Mutating a minibinder against a Reichenbachiella protein

Target sequence: MMKYIQYLALSLFLSSCDSGDFFSVPNEGGDGNYNYDSSSIYFDDRGDQSERGRNTGSFDMSLAGSEAYLSIYPRLGWSYDLVLINLTEHTLSNGSVVTSFSIQRNTQYINGAYSDDDEFRVDGTRTIDLEDNGSTIGTYDGLIYENGEIVFEFESINISSGAYTITTINAYLVD

Starting binder sequence: DELEEELEEEMQKIFVEFMRDLQKVLKNVLGLSPKEIFKINRIVKKAFFKAYKEFIEELRKLREQ

In silico complex, binder last:
Amino acid sequence: MMKYIQYLALSLFLSSCDSGDFFSVPNEGGDGNYNYDSSSIYFDDRGDQSERGRNTGSFDMSLAGSEAYLSIYPRLGWSYDLVLINLTEHTLSNGSVVTSFSIQRNTQYINGAYSDDDEFRVDGTRTIDLEDNGSTIGTYDGLIYENGEIVFEFESINISSGAYTITTINAYLVD
Amino acid sequence: DELEEELEEEMQKIFVEFMRDLQKVLKNVLGLSPKEIFKINRIVKKAFFKAYKEFIEELRKLREQ
């Protein structure tokens, strides 16, 4: 199975041809395609800070119960594969619903044209405040708003060196 | 080099669209769950990056001729 899937993916990659609207799937409670802006701060193994600037991109999010799955590809050969957990709805005083979540801590392997075979650990930063009527009612790794916006922040740490990056994502639902 | 940077940007767009289309096929044709698709995506991206690394190495050799 894994070998055939790898060949299938490579074959589809090489063809690059797509008929467009292959299989239309209804948006289901946060499922969908998102465009995002990101900002990142890099810290080397001595703790010295440098800004990485802003990036843009897209991801698809797939909801499964109280979990959601997404992958972000900041550049070729680099990815963050994120699992959102503890999805929890909050009904605000104005009647809108905001869903909070945590980012599951995980270890990632990065192998590509631009990086060594280093292992990275991703984790949520618990820095995103949920506001209701001017007051903070909770702080989470991220929030999903009814209007299709998502905001979240995570860190990624090179396990070998201890260097790390903090990345903040603002995402906007596309259709 | 500016040509390789431009190539990388274009290949990134192709890769992201490929991964999106693959997810649709895995969900709609094979009926896989989001969790199963997430695991498969990890395998697919590893294969893609290995292939891309070999591709770039061969391109560099061709350009040196």

The target is a gliding motility-associated C-terminal domain-containing protein from Reichenbachiella, or possibly one domain of it. The binder has 65 residues and meets it with two helices. All structures and binding effects described here come from computation, not experiment.

The site spans several target strands and neighboring loops. From the binder's first helix, Gln12 and Phe15 meet the target loop containing Tyr73 and Leu76, while Arg20 pairs with target Asp60. From the second helix, Pro34, Phe38 and Lys45 face the strands around target Tyr69 and Asp81, and Phe48, Phe49 and Tyr52 gather near target Leu76 and Gly77.

1. Mutating aspartate 21 to asparagine and alanine 51 to glycine leaves predicted affinity about the same. Neither position makes a lasting target contact, before or after. The binder shifts, its Arg20 gaining a hydrogen bond to target Ser58 as its Phe48 leaves target Leu76. The starting sequence remains the working design.

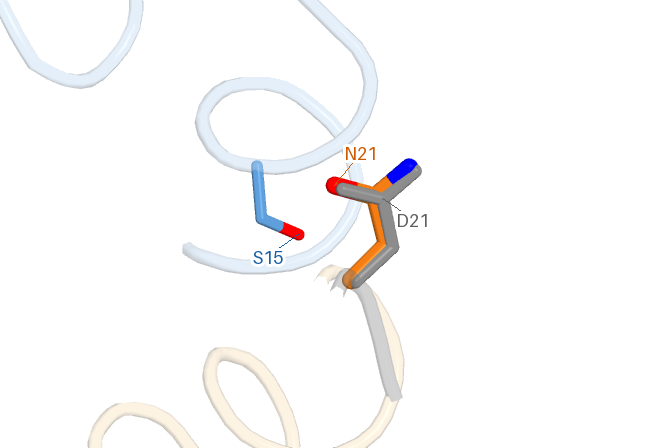
Aspartate 21 (gray) to asparagine (orange) is shown with target Ser15 (blue), the old binder overlaid on the new pose. Each close-up shows one of several predicted models, with close polar atoms joined by dashes; some don't hold up in repeat predictions, and the text doesn't count them.

2. With glutamate 8 to isoleucine and lysine 35 to tyrosine, the mutant is about as likely to bind, by the model. Ile8 still rests on target Leu76 and Tyr114 but loses the hydrogen bond to the latter. Tyr35 takes over the contact with target Tyr69. Neither mutation is kept.

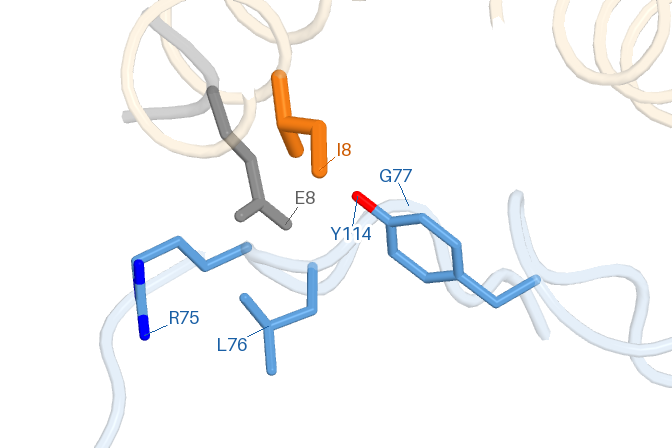
Glutamate 8 to isoleucine is shown with target Arg75, Leu76, Gly77 and Tyr114.

3. Changing arginine 20 to threonine and proline 34 to serine is computed to be unfavorable. The mutant cannot be placed reliably, so only the old contacts offer clues. Threonine cannot reproduce arginine's salt bridge to target Asp60, and serine lacks the ring that sits against target Ser62, Ala64 and Tyr69. Either loss could matter.

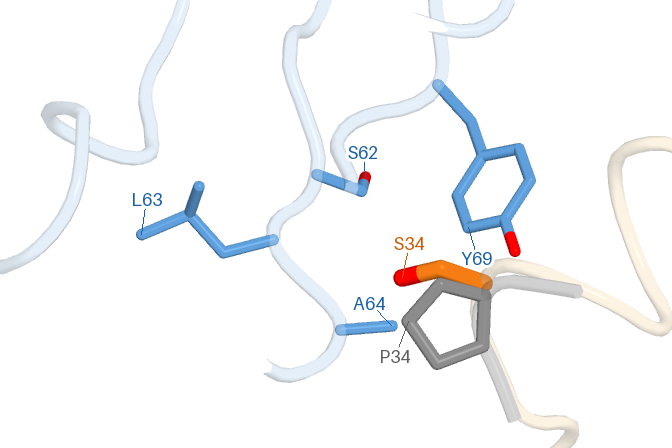
Proline 34 to serine is shown with target Ser62, Leu63, Ala64 and Tyr69.

4. The mutant with valine 25 to glycine and phenylalanine 48 to aspartate is predicted to bind more weakly. Its placement is uncertain. Aspartate puts a charge where an aromatic ring covered hydrophobic target Leu76, a probable mismatch. Binder Val25 has no regular target contact, but glycine there may loosen the first helix.

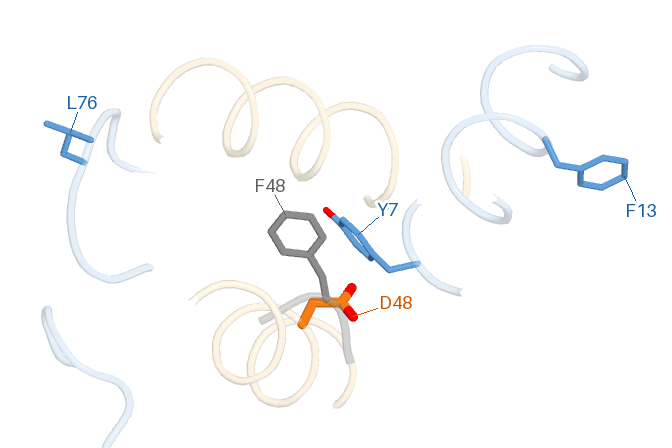
Phenylalanine 48 to aspartate is shown with target Tyr7, Phe13 and Leu76.

5. On mutating lysine 53 to phenylalanine and phenylalanine 55 to leucine, predicted affinity rises. Lys53 only grazes target Gly112, whereas Phe53, in a shifted pose, lies against target Gly77, Asn111 and Ala113. Position 55 stays off the interface. A ring spanning two target loops is the likelier cause, though the mutations are not tested separately. This mutant becomes the working design.

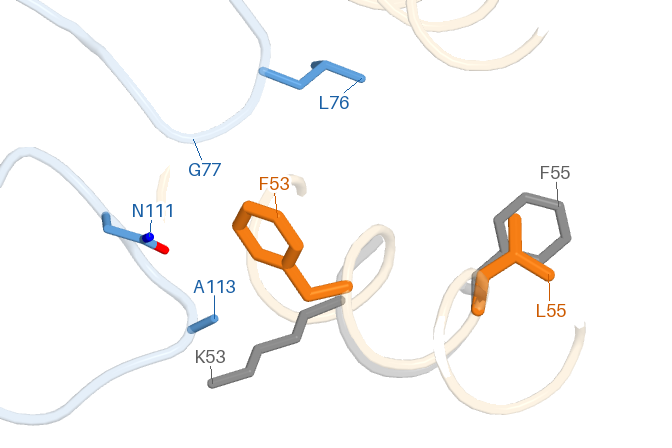
Lysine 53 to phenylalanine and phenylalanine 55 to leucine are shown with target Leu76, Gly77, Asn111 and Ala113, the old binder overlaid on the new pose.

6. Glutamine 12 to valine, with leucine 30 to alanine, is inferior by the score. Gln12 hydrogen-bonds to the backbone of target Tyr73 and Leu76. Valine touches the same loop but has no polar group to make those bonds, which plausibly explains the decline. Neither residue at position 30 engages the target.

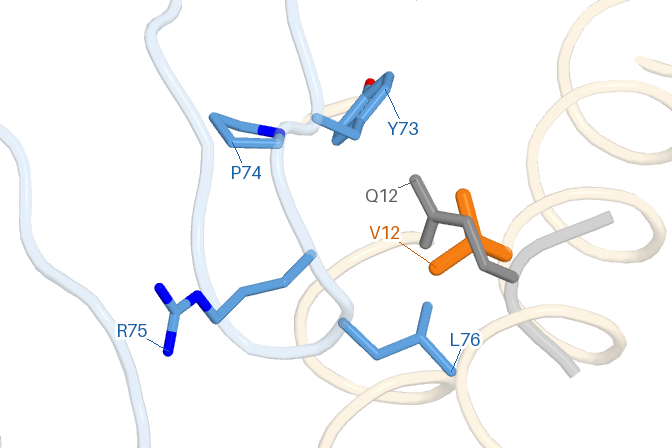
Glutamine 12 to valine is shown with target Tyr73, Pro74, Arg75 and Leu76.

7. Leucine 22 to methionine and serine 33 to phenylalanine give a mutant far less likely to bind, by the model. No dependable pose emerges, and neither original residue holds a target contact, so the contacts do not explain the result. The first helix or the loop between the helices may be disturbed.

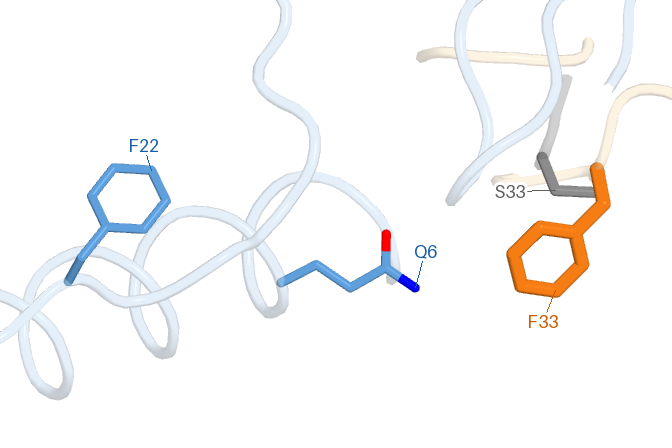
Serine 33 to phenylalanine is shown with target Gln6 and Phe22.

8. With glutamine 12 to histidine and glutamine 23 to lysine, the binder is predicted to bind more tightly. His12 keeps the hydrogen bond to the backbone of target Tyr73 and lays its ring against Arg75 and Leu76. Where Gln23 only brushes target Asp60, Lys23 settles against that acidic residue and hydrogen-bonds to target Ser62. Either mutation may contribute, and both enter the working design.

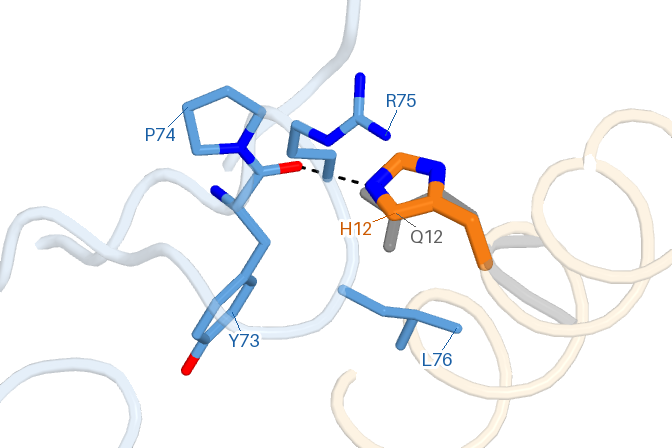
Glutamine 12 to histidine is shown with target Tyr73, Pro74, Arg75 and Leu76.

9. When phenylalanine 38 to methionine is paired with lysine 45 to arginine, predicted affinity falls. Met38 still reaches target Tyr69 and Asp81 but gives up Leu82 and Val83. Arg45 preserves the salt bridge to target Asp81 while losing contact with Tyr73, and the binder shifts. Thinner packing at either position could be responsible.

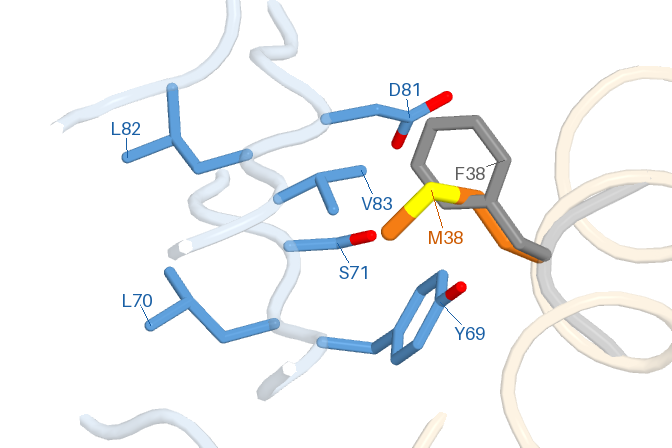
Phenylalanine 38 to methionine is shown with target Tyr69, Asp81, Leu82 and Val83, the old binder overlaid on the new pose.

10. The combination of proline 34 to methionine and arginine 42 to tyrosine is computed to be roughly neutral. Met34 retains only target Tyr69. Position 42 trades a salt bridge with target Asp81 for contacts with Gln108 and Tyr109 and a hydrogen bond to Glu119, while binder Lys23 loses its contacts. Gains and losses seem to cancel, and the working design stands.

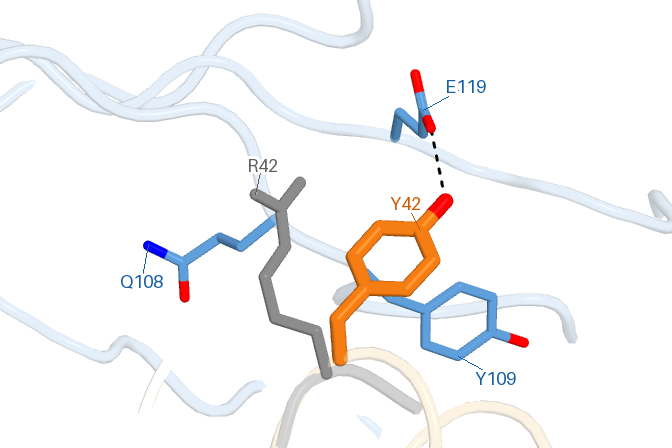
Arginine 42 to tyrosine is shown with target Gln108, Tyr109 and Glu119, the old binder overlaid on the new pose.

11. Histidine 12 to tyrosine, with lysine 35 to tyrosine, is about equal by the score. Tyr12 maintains the hydrogen bond to the backbone of target Tyr73, and Tyr35 again meets target Tyr69. The new rings appear to do much the same jobs as the residues they replace, and neither is adopted.

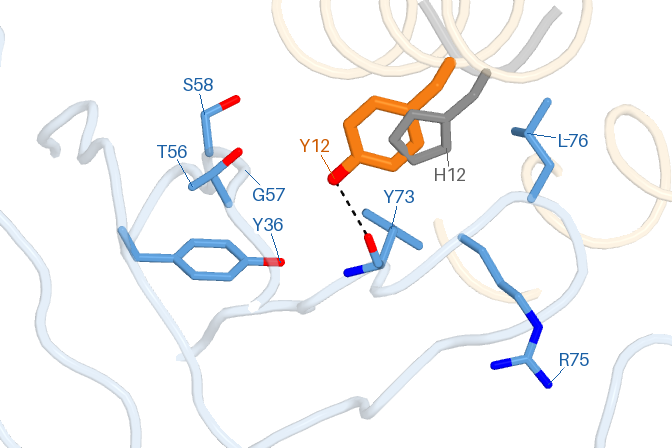
Histidine 12 to tyrosine is shown with target residues including Tyr73, Arg75 and Leu76.

12. A mutant carrying phenylalanine 38 to methionine and phenylalanine 53 to leucine is predicted to bind more weakly. Met38 again lets go of target Leu82 and Val83, although it picks up Leu70. Leu53 loses target Gly77 and scarcely reaches Ala113. Broad rings seem to cover these surfaces better, but the cost cannot be divided between the two mutations.

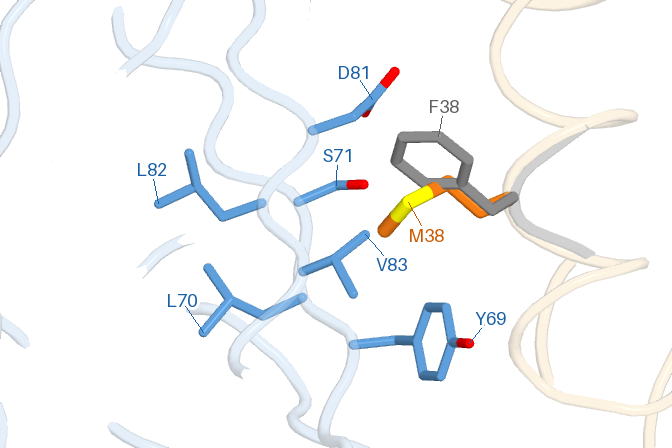
Phenylalanine 38 to methionine is shown with target Tyr69, Leu70, Asp81, Leu82 and Val83, the old binder overlaid on the new pose.

13. After lysine 35 to histidine and tyrosine 52 to aspartate, predicted affinity falls sharply. His35 adds a hydrogen bond to target Tyr69 and Asp52 still touches target Leu76, although binder Phe53 slips off target Gly77. So few losses suggest a chemical cause, probably the cost of holding a carboxylate against a hydrophobic leucine.

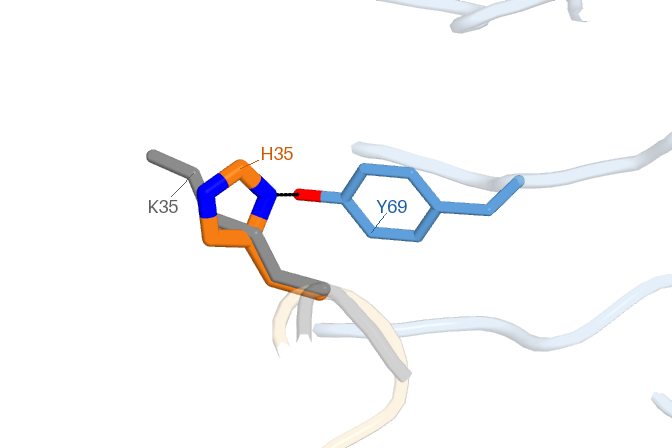
Lysine 35 to histidine is shown with target Tyr69.

14. Mutating asparagine 41 to leucine and tyrosine 52 to lysine is computed to be strongly unfavorable. In a shifted pose, nonpolar Leu41 lies against charged target Asp60, while Lys52 leaves target Leu76 and merely skims Pro74 and Arg75. Both charges at position 52 now accompany large declines, suggesting that the tyrosine matters, though neither is tested alone.

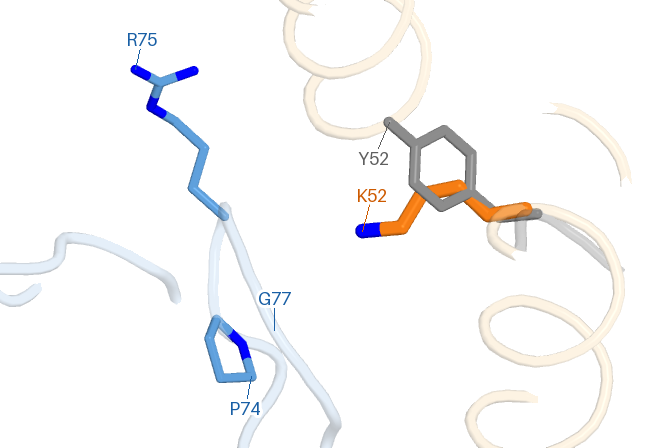
Tyrosine 52 to lysine is shown with target Pro74, Arg75 and Gly77, the old binder overlaid on the new pose.

15. Lysine 46 to arginine and glutamate 57 to aspartate leave predicted affinity essentially unchanged. Neither original residue has a steady partner. Arg46 gains packing with target Tyr109 and a salt bridge to Asp117, and Asp57 just reaches target Tyr114. Water may compete too well for such a salt bridge to add much. Both mutations are set aside.

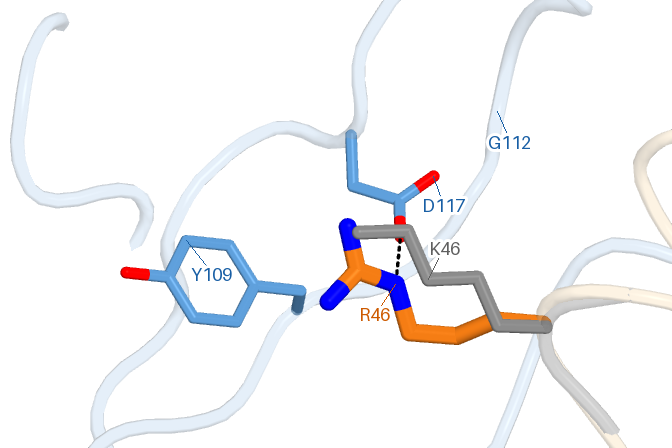
Lysine 46 to arginine is shown with target Tyr109, Gly112 and Asp117.

16. With glutamate 8 to isoleucine and phenylalanine 15 to leucine, the mutant is much less likely to bind, by the model. It has no trustworthy pose. Glu8 makes only glancing contacts in the working design, and isoleucine is tolerated there in mutant 2. Suspicion therefore falls on position 15, where leucine may be too small to span target Tyr73 and Leu76.

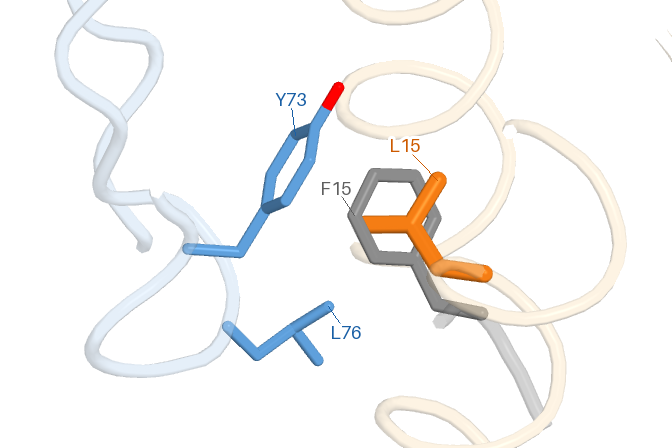
Phenylalanine 15 to leucine is shown with target Tyr73 and Leu76.

17. The pairing of phenylalanine 15 to glutamine with arginine 20 to lysine is far inferior by the score. Again the binding geometry is unresolved. Polar glutamine removes the ring that meets target Tyr73 and Leu76, a likely cost. Lysine keeps arginine's charge but may not reach both target Ser58 and Asp60.

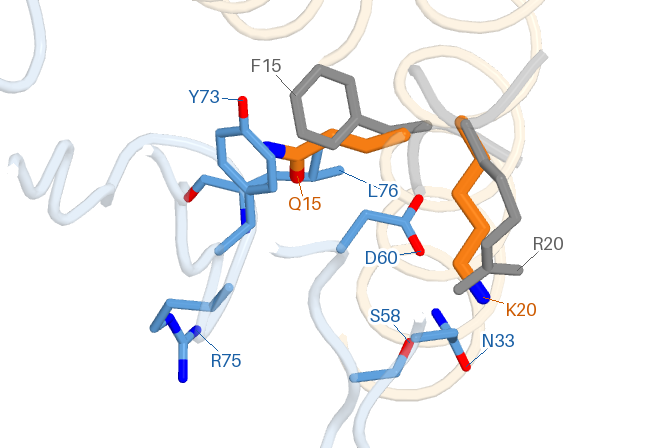
Phenylalanine 15 to glutamine and arginine 20 to lysine are shown with target Ser58, Asp60, Tyr73 and Leu76, the mutant overlaid on the earlier pose.

18. Phenylalanine 38 to proline and glutamate 57 to leucine yield a mutant predicted to bind far more weakly. No convincing complex forms. Proline removes the ring covering target Tyr69, Asp81, Leu82 and Val83 and, lacking a backbone amide hydrogen, may also kink the second helix. Glu57 lies off the interface, making its replacement the less likely cause.

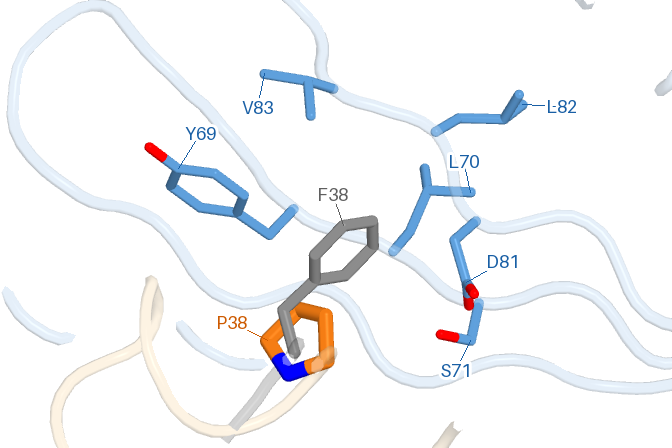
Phenylalanine 38 to proline is shown with target Tyr69, Asp81, Leu82 and Val83.

19. Changing asparagine 28 to aspartate and lysine 45 to alanine is computed to be favorable. Ala45 keeps contact with target Tyr73 but gives up the hydrogen bond to Ser79 and the salt bridge to Asp81. Position 28 stays clear of the target, while binder Glu8 gains packing and a backbone hydrogen bond at target Leu76. The contacts explain this only partly. Alanine may steady the helix, and Lys45 may be dispensable because binder Arg42 also pairs with target Asp81. Both mutations are kept.

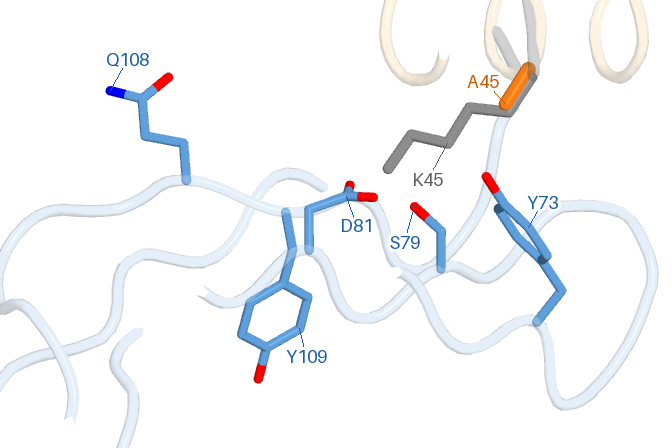
Lysine 45 to alanine is shown with target Tyr73, Ser79, Asp81, Gln108 and Tyr109.

Mutant 19 is the best design overall, far superior to the start by the score and with a confidently predicted interface. It carries His12, Lys23, Asp28, Ala45, Phe53 and Leu55.

Final binder sequence: DELEEELEEEMHKIFVEFMRDLKKVLKDVLGLSPKEIFKINRIVAKAFFKAYFELIEELRKLREQ

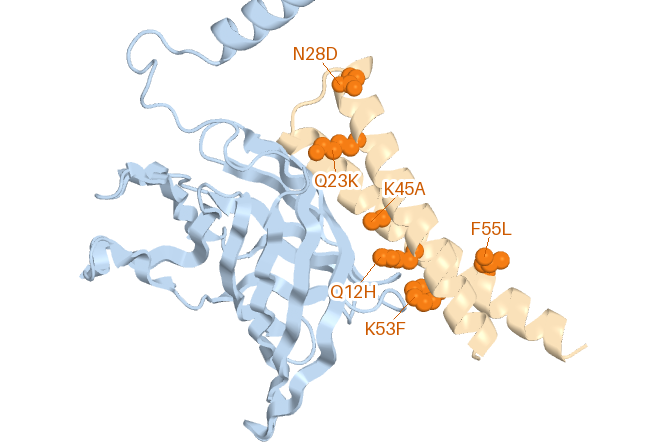
The final complex shows the target in pale blue and the binder in pale orange, with side chains that differ from the start as orange spheres.

The predictions favor aromatic coverage of two target patches. Binder Phe15, Phe48, Phe49, Tyr52 and Phe53 surround the target loop at Leu76, while binder Phe38 covers the strands at target Tyr69 and Asp81 to Val83. Binder position 12 appears to want a side chain that can hydrogen-bond to the loop's backbone, as glutamine, histidine and tyrosine do.

Around this core, the favored design sets Arg20 and Lys23 near target Asp60, Arg42 against target Asp81, and Lys46 against target Asp116 and Glu119. Alanine suffices at binder position 45, and positions 35 and 42 seem to tolerate tyrosine. Because the mutations come in pairs, each single preference remains an inference. With that caution, the predictions argue against charges at binder positions 48 and 52, nonaromatic replacements at 15, 38 and 53, valine at 12, and proline in the middle of a helix.